# Substitutions at a nanobody interface with the YcgR PilZ domain

The target was the PilZ domain of the flagellar brake protein YcgR from Thauera aminoaromatica.

Target sequence: QRREFYRLQVPLAHELSCLLKAEDLARKPVEVSARVIDIGAGGVAVVVPTGAAEFVIGGTLPACRLALPDGEPIELDLEVRNLNRQTQRNGTEQLRVGLRFAALPRAADTRIQRYIFK

Starting nanobody: QVQLQESGGGLVQPGGSLRLSCAASGFTSRNYIMSWVRQAPGEGREWVSYIFVAFGAPYYADSVKGRFTIARDNVKNTLYLLMDSLKSDDTAVYYCARGPPFVKNPADLSYIDVWGQGTQVTVSS

Structure prediction before any mutation:
Amino acid sequence: QRREFYRLQVPLAHELSCLLKAEDLARKPVEVSARVIDIGAGGVAVVVPTGAAEFVIGGTLPACRLALPDGEPIELDLEVRNLNRQTQRNGTEQLRVGLRFAALPRAADTRIQRYIFK
Amino acid sequence: QVQLQESGGGLVQPGGSLRLSCAASGFTSRNYIMSWVRQAPGEGREWVSYIFVAFGAPYYADSVKGRFTIARDNVKNTLYLLMDSLKSDDTAVYYCARGPPFVKNPADLSYIDVWGQGTQVTVSS
């Protein structure tokens, strides 16, 4: 469906964030607050500083949190779908991480859909 | 310009309570962490607590867990440290600090990009 594929581009000024429960190079837990750059019914794309954490395509990040502008953060599980390394104009390295909602409760789905199509 | 200014330190008896405040100015992004770090006489700086500002997700060093509470008032752009059940070994200069939106090793303070001036807390009979 068209709604299933729509990706809302999130302006920098909106500061949508996702708290990721990931791992570092030594397999130690690390939490990263990642800026959301787009959001759709099935997932989010985020950016993180290079070196903040290690991600594996197909890996699952349990109990992450998505902070929408209103209300409490949504707890959700995420699956890593793609990774792209990016160099910004100022030379700063960042990682674009495509994340799929692995198991999205109906209440959370309703809040996300309301945000996207508002 | 980015500035952090602490207040609320003082002299308190063991078992007492204090609230530290940190007024932040010169930045508007919420995608960072705020920390409290302390330095006891003759010691290095020790991480006490940090919070992911966007989520209100707090973390504490084992030595203060259950006794200290970190909190943020987003309207006033102010960070607090509520300290209860104070002990003599909590005596230190307490710094407010800002860091990137992740923590690998809280004891490694080299990632902090903004420091406050510090406020003295003394716990003595």
């Amino acid at each position: 469906q068209r709604r299933e594929f729509y990706r809302l581009q999130v302006p920098l000024a909106h500061e949508l964030s996702c708290l990721l429960k990931a791992e570092d190079l030594a397999r130690k837990p690390v939490e990263v607050s990642a800026r959301v750059i787009d959001i759709g019914a099935g997932g989010v794309a985020v950016v993180v500083p290079t070196g903040a954490a290690e991600f594996v395509i197909g890996g699952t990040l349990p109990a992450c949190r998505l902070a929408l502008p209103d209300g409490e953060p949504i707890e959700l599980d995420l699956e890593v779908r793609n990774l792209n390394r990016q160099t910004q104009r100022n030379g700063t390295e960042q990682l674009r991480v495509g994340l799929r909602f692995a198991a999205l409760p109906r209440a959370a789905d309703t809040r996300i859909q309301r945000y996207i199509f508002k | 310009q980015v500035q952090l200014q602490e207040s609320g330190g003082g002299l308190v008896q063991p078992g007492g309570s204090l609230r530290l405040s940190c007024a932040a100015s010169g930045f508007t992004s919420r995608n960072y962490i705020m920390s409290w770090v302390r330095q006891a006489p003759g010691e290095g700086r020790e991480w006490v607590s940090y919070i992911f500002v966007a989520f209100g997700a707090p973390y504490y060093a084992d030595s203060v867990k259950g006794r200290f509470t970190i909190a943020r008032d987003n309207v006033k752009n102010t960070l607090y440290l509520l300290m209860d059940s104070l002990k003599s070994d909590d005596t230190a200069v307490y710094y407010c600090a800002r860091g990137p939106p992740f923590v690998k090793n809280p004891a490694d303070l080299s990632y902090i990009d903004v420091w406050g001036q510090g406020t003295q807390v003394t716990v003595s009979s």

Numbering is sequential along each chain, not by an antibody scheme. All structures and outcomes here came from computation, and no affinity was measured.

The site lay across several target strands and their neighbouring loops. From the binder's CDR2, Phe55 rested on a target patch of Ser17, Cys18, Leu19, Arg65, Ala67 and Pro73, while Tyr59 hydrogen-bonded to target Glu31. CDR1 reached target Glu15 and Ser33, and CDR3 extended from target Ser33 to Pro49 and Ala52. This design served as the first lead.

## 1. F102L and K104I

With F102L and K104I in CDR3, the design scored far below the start. Phe102 had lain against target Val32, Pro49 and Ala52, and Lys104 had hydrogen-bonded to the backbone of target Gly51. The variant could not be placed reliably, and losing either the ring or the hydrogen-bond donor may have been responsible.

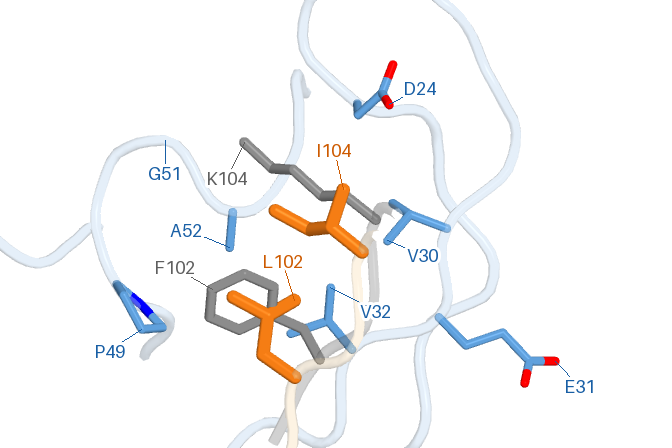
F102L and K104I near target Val32, Pro49 and Ala52, with old side chains gray, new ones orange and target residues blue. Dashes in these pictures mark polar contacts in a single prediction; the description keeps to bonds found in a majority of the models.

## 2. S29N and N31W

S29N and N31W in CDR1 left predicted affinity about the same. Position 29 still only grazed target Glu15. Asn31 had hydrogen-bonded to target Ser33, whereas Trp31 covered target Leu12, Glu15 and Arg35 and bonded to Ser17 and the Leu16 backbone. Binder Arg30 traded its backbone hydrogen bond to Glu15 for a salt bridge. Gains and losses apparently cancelled, and neither substitution was kept.

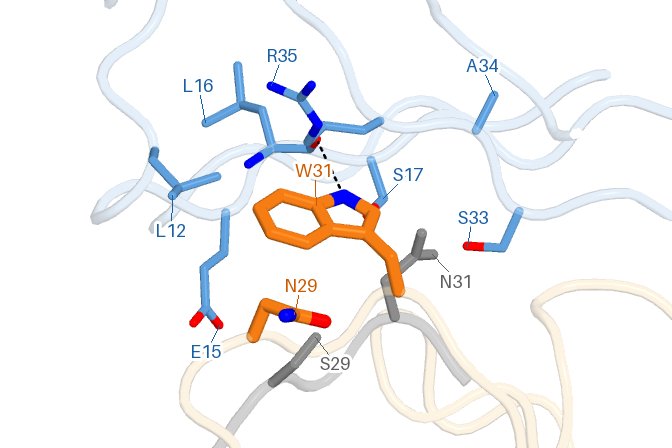
S29N and N31W with target Leu12, Glu15, Ser17 and Arg35.

## 3. T28Y and S29K

The CDR1 pair T28Y and S29K scored about level with the current lead and was dropped. Tyr28, like threonine, hardly reached target Glu15. Lys29 made fuller contact with that glutamate but formed no salt bridge, despite its complementary charge.

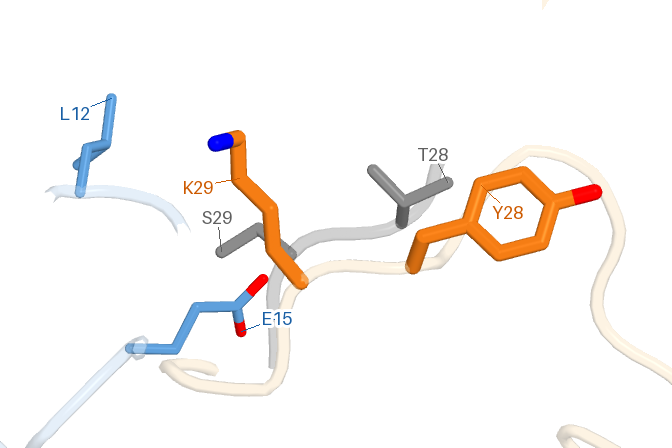
T28Y and S29K with target Leu12 and Glu15.

## 4. F52K and F55I

After F52K and F55I in CDR2, the modelled interaction got much weaker. Phe52 had covered target Leu19, Glu31 and Ser33, next to the patch under binder Phe55. No dependable pose remained, plausibly because both rings around target Leu19 were removed at once.

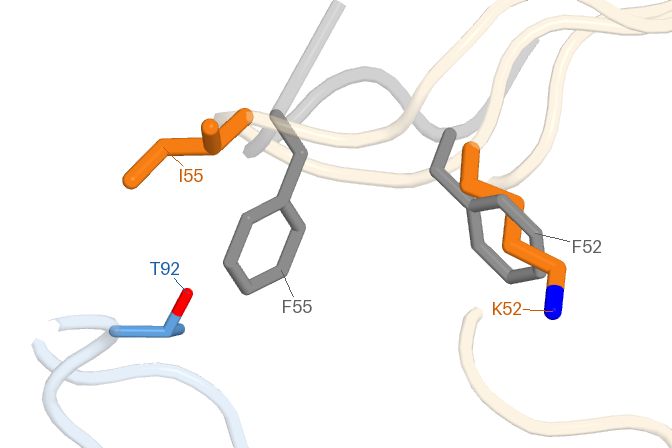
F52K and F55I with target Thr92, the old binder overlaid on the new pose.

## 5. G99T and F102Y

G99T and F102Y in CDR3 increased predicted affinity, and this design became the current lead. The pose shifted, with Tyr102 lying on target Ser17, Ser33, Ala34 and Arg35, a more polar surface than Phe102 had occupied and one that may suit a hydroxyl. Binder Arg30 now bonded to the target Leu68 backbone instead of Glu15, and binder Asn31 left target Ser33. Thr99 made no lasting contact but could have reshaped the loop, so the credit cannot be divided.

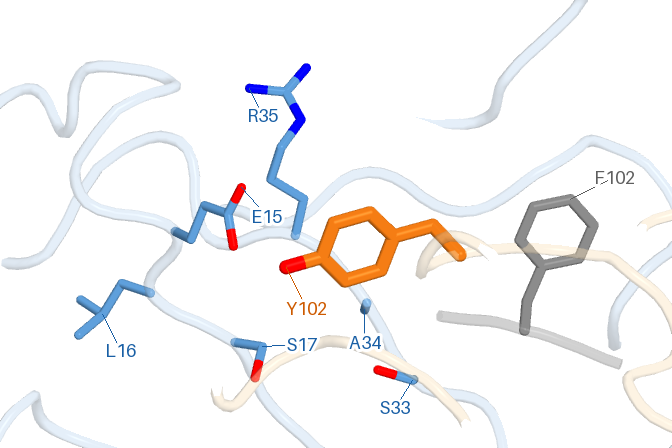
F102Y with target Ser17, Ser33, Ala34 and Arg35, the old binder overlaid on the new pose.

## 6. F55S and Y102W

The variant with F55S and Y102W was predicted to bind far worse, and its placement was uncertain. In the current lead, Phe55 covered its patch and hydrogen-bonded through its backbone to target Arg65. Serine offers little surface to replace that ring, and tryptophan may also have crowded the Tyr102 site.

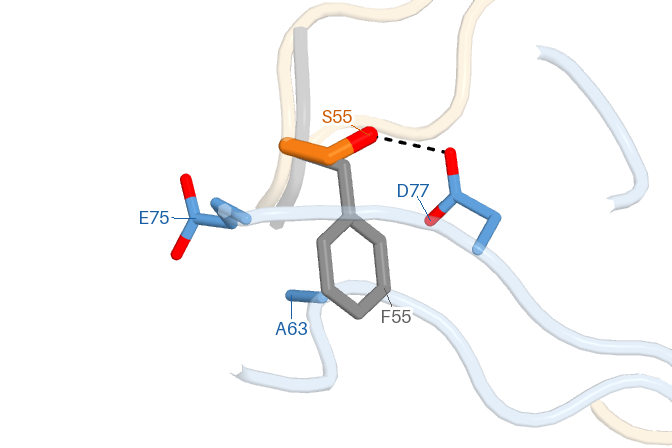
F55S with target Ala63, Glu75 and Asp77, the old binder overlaid on the new pose.

## 7. G56D and K104E

G56D and K104E made no real difference to predicted affinity and were not retained. Position 56 stayed clear of the target. Lys104 had bonded to the target Thr50 backbone, while Glu104 leaned on target Gly51 and Ala52, and binder Arg30 gained contact with target Pro69. A positive charge at 104 therefore seemed dispensable.

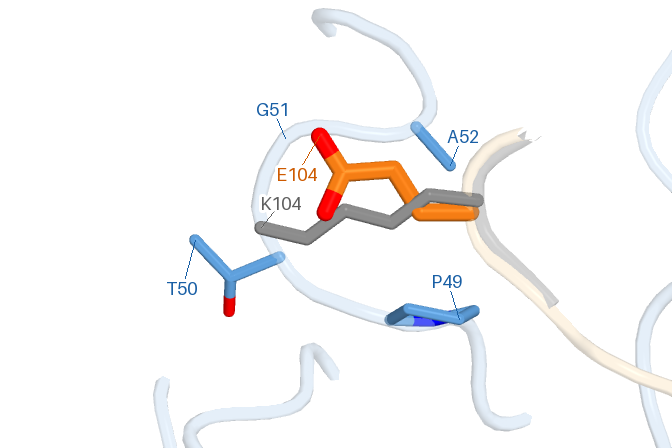
K104E beside target Thr50, Gly51 and Ala52.

## 8. Y102F and K104Y

Predicted affinity decreased with Y102F and K104Y. Phe102 kept the same target neighbours as tyrosine, while Tyr104 exchanged the bond to target Thr50 for contact with Gly51 and Ala52. Glu104 had made that exchange without evident cost, so the new ring's bulk or the missing hydroxyl at 102 seemed likelier causes.

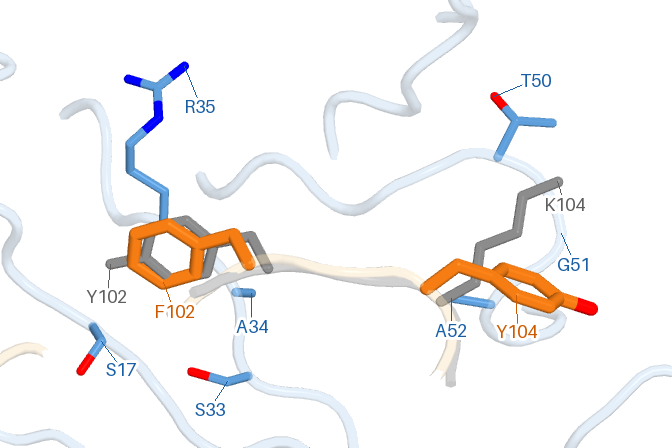
Y102F and K104Y with target Ser33, Arg35, Thr50 and Ala52.

## 9. F55D and K104M

F55D with K104M scored far below the current lead and gave no trustworthy pose. Aspartate would bring a charge onto target Leu19, Ala67 and Pro73, where shedding its water should be costly. Methionine also removed the hydrogen-bonding side chain at binder position 104.

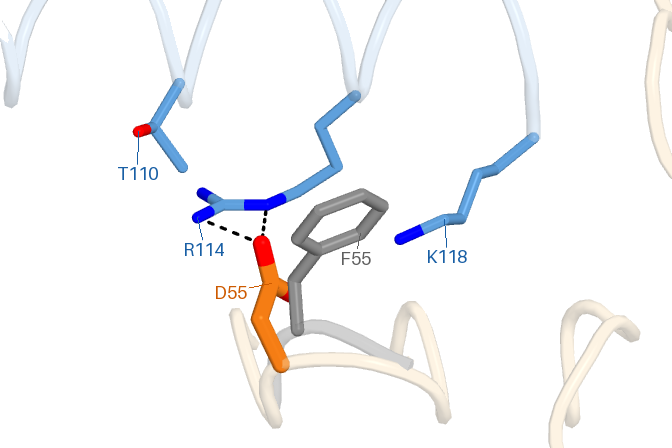
F55D with target Thr110, Arg114 and Lys118, the old binder overlaid on the new pose.

## 10. F55L and A57H

F55L and A57H greatly weakened the modelled interaction, leaving the binder without a reliable position. Leucine is hydrophobic but lacks the broad, flat face of Phe55. Ala57 had only brushed target Leu19, Glu31 and Arg65, and histidine may have fitted poorly there.

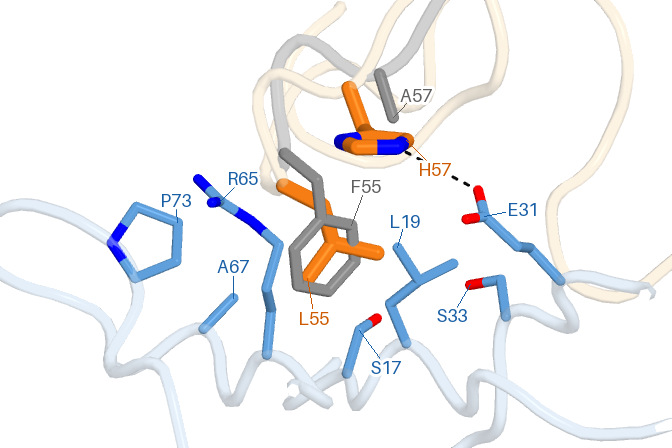
F55L and A57H with target Leu19, Glu31 and Arg65.

## 11. F55M and A57K

Combining F55M and A57K decreased predicted affinity sharply. Met55 kept nearly all the ring's partners, losing the packing against target Arg65 but retaining the hydrogen bond. Lys57 gained a salt bridge to target Glu31, while binder Phe52 slid from target Leu19 and Ser33 to Ser17. The new charge pair apparently could not offset the altered aromatic packing.

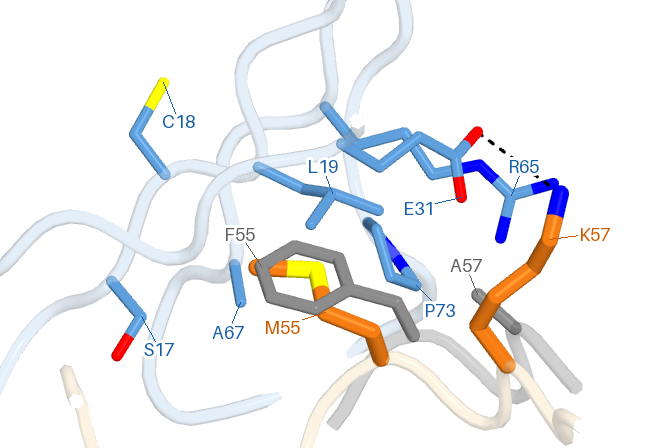
F55M and A57K with target Leu19, Glu31, Arg65 and Pro73.

## 12. F55D and Y102E

A design carrying F55D and Y102E was predicted to bind much worse and had no well-defined pose. Two rings that had lain across the target strands became carboxylates. Target Arg65 and Arg35 might look like partners for acids, but the lost packing probably mattered more.

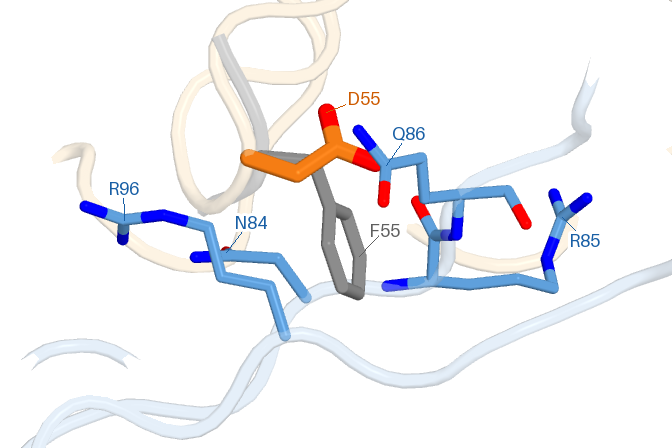
F55D with target Asn84, Arg85 and Arg96, the old binder overlaid on the new pose.

## 13. A54V and A57S

The modelled interaction got stronger with A54V and A57S, and both joined the current lead. Each CDR2 alanine had only skimmed the target. Val54 now rested on target Ala67, and Ser57 hydrogen-bonded to target Arg65. These small additions seemed to fill out the edges of the patch under binder Phe55, though neither was tested alone.

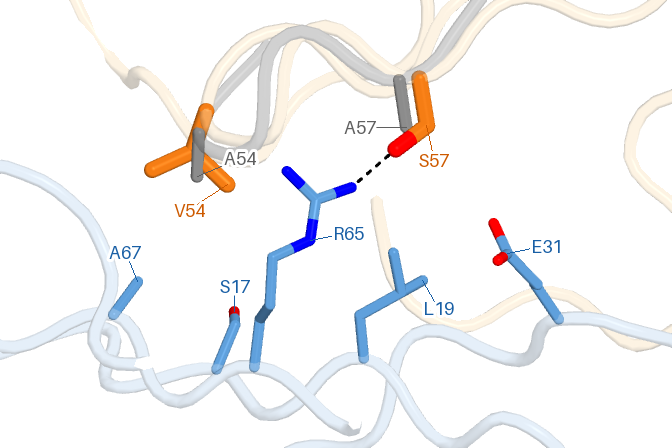
A54V and A57S with target Arg65 and Ala67.

## 14. F55I and K104F

F55I and K104F brought a large decrease in predicted affinity, with no convincing pose. Branched isoleucine probably could not cover the patch as Phe55 had. Lys104 had by now settled against target Pro49, Gly51 and Ala52, where a rigid ring may have added to the cost.

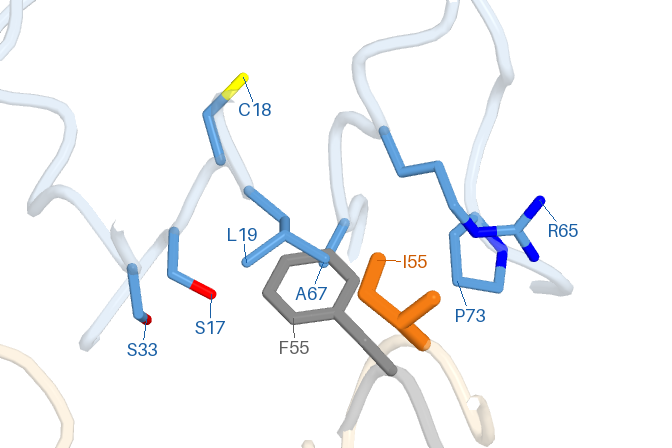
F55I with target Ser17, Leu19, Arg65 and Pro73.

## 15. F55L and S57I

With F55L and S57I, the binder scored far below the current lead. Both original residues had engaged target Arg65, and the substitutions removed the ring lying against it and the hydroxyl bonding to it. The new pose was too uncertain to interpret.

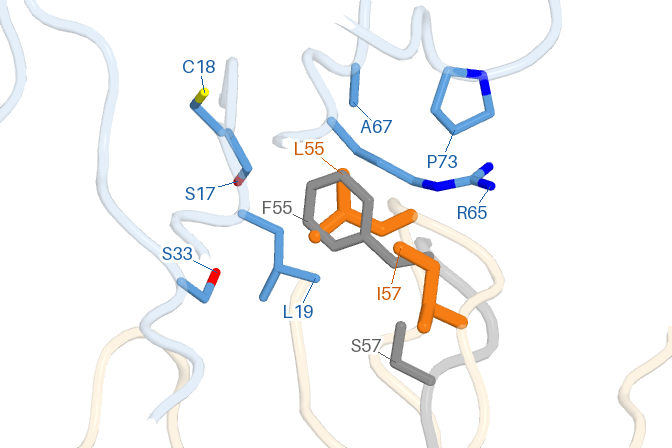
F55L and S57I with target Leu19, Arg65 and Ala67.

## 16. V54A and Y102F

The reversions V54A and Y102F left the modelled interaction essentially unchanged and were not adopted. Ala54 scarcely reached target Ala67, and Phe102 kept its packing without the hydrogen bond that Tyr102 now made to target Ser17. Binder Asn31 lost its hold on target Glu15. New bonds from binder Ser57 to target Glu31 and from binder Lys104 to the target Thr50 backbone may have compensated.

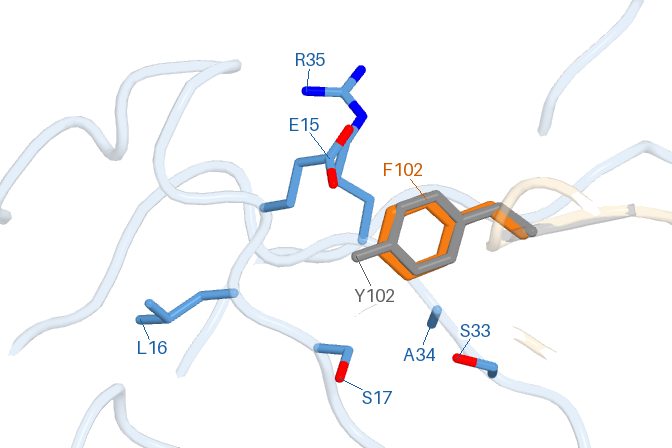
Y102F with target Ser17, Ser33, Ala34 and Arg35.

## 17. Y102F and K104Y

Repeated on the newer lead, Y102F and K104Y again decreased predicted affinity. Phe102 lacked the bond to target Ser17, binder Asn31 lost target Glu15, and Tyr104 touched the same residues as lysine. Both losses had been tolerated in trial 16, which casts suspicion on Tyr104 without isolating it.

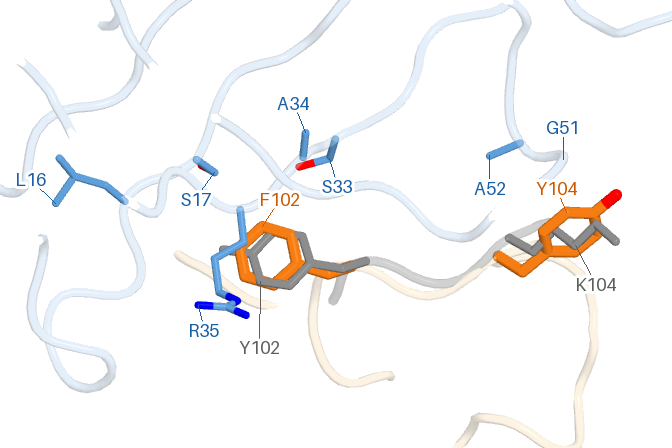
Y102F and K104Y with target Ser17, Arg35, Gly51 and Ala52.

## 18. F52I and K104P

F52I with K104P scored slightly above the current lead and replaced it. Ile52 retained target Ser33 but lost Leu19, and Pro104 retained target Pro49 but lost Gly51 and Ala52. The contacts do not explain the gain, although proline might have stiffened CDR3.

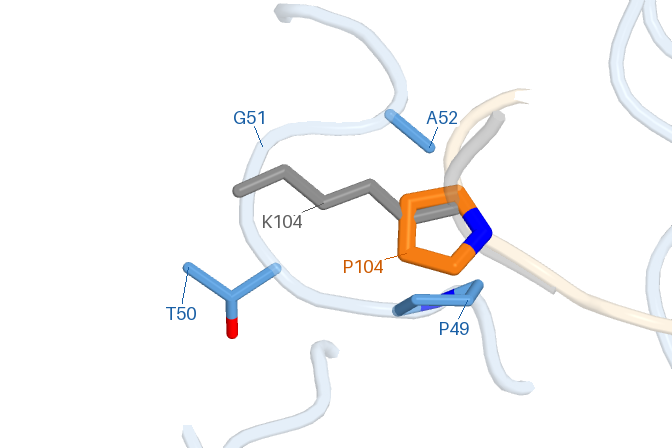
K104P beside target Pro49, Gly51 and Ala52.

## 19. R30V and P104W

R30V and P104W made the modelled interaction far weaker and were discarded. Valine could not reproduce the hydrogen bond from Arg30 to the target Leu68 backbone. Trp104 met target Ala52 instead of Pro49, and binder Ile52 came away from target Ser33. The lost bond, the added bulk or both could account for the drop.

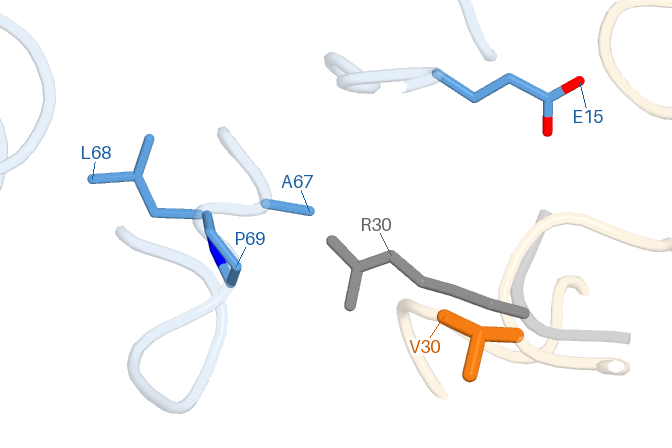
R30V with target Glu15, Leu68 and Pro69.

## The resulting design and what the target favors

The best design came from trial 18 and scored far above the start. It carried F52I, A54V, A57S, G99T, F102Y and K104P, and its interface was predicted with confidence.

Final sequence: QVQLQESGGGLVQPGGSLRLSCAASGFTSRNYIMSWVRQAPGEGREWVSYIIVVFGSPYYADSVKGRFTIARDNVKNTLYLLMDSLKSDDTAVYYCARTPPYVPNPADLSYIDVWGQGTQVTVSS

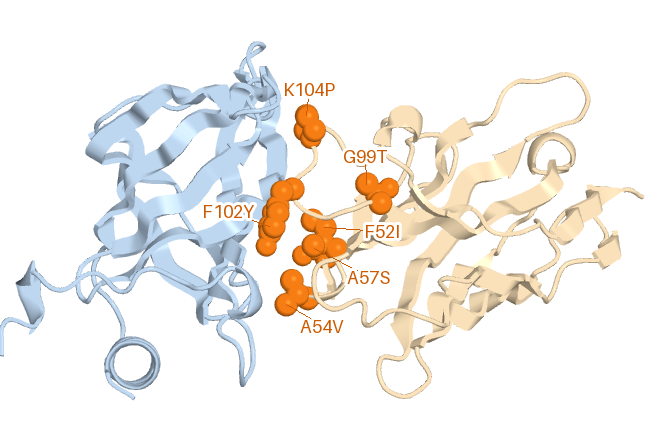
The whole final complex, with the target pale blue, the binder pale orange and side chains that differ from the start as orange spheres.

Above all, the predictions favored phenylalanine at binder position 55, over target Leu19, Arg65, Ala67 and Pro73. Every design that replaced it scored far lower, although each also had a second substitution. They also favored a ring at binder position 102 across target Ser33, Ala34 and Arg35. Tyrosine there added a bond to target Ser17, but phenylalanine was tolerated in one pairing.

Around these rings, the favored binder used polar side chains: Arg30 for the target Leu68 backbone, Asn31 for target Glu15 and Ser17, Ser57 for target Arg65, and the never-varied Tyr59 for target Glu31. Binder position 52 accepted phenylalanine or isoleucine, and 104 accepted lysine, glutamate or proline.

The predictions argued against aliphatic, small polar or acidic residues at 55 and, less firmly, against aromatics at 104 or the loss of Arg30. Extra contacts alone did not reliably raise predicted affinity.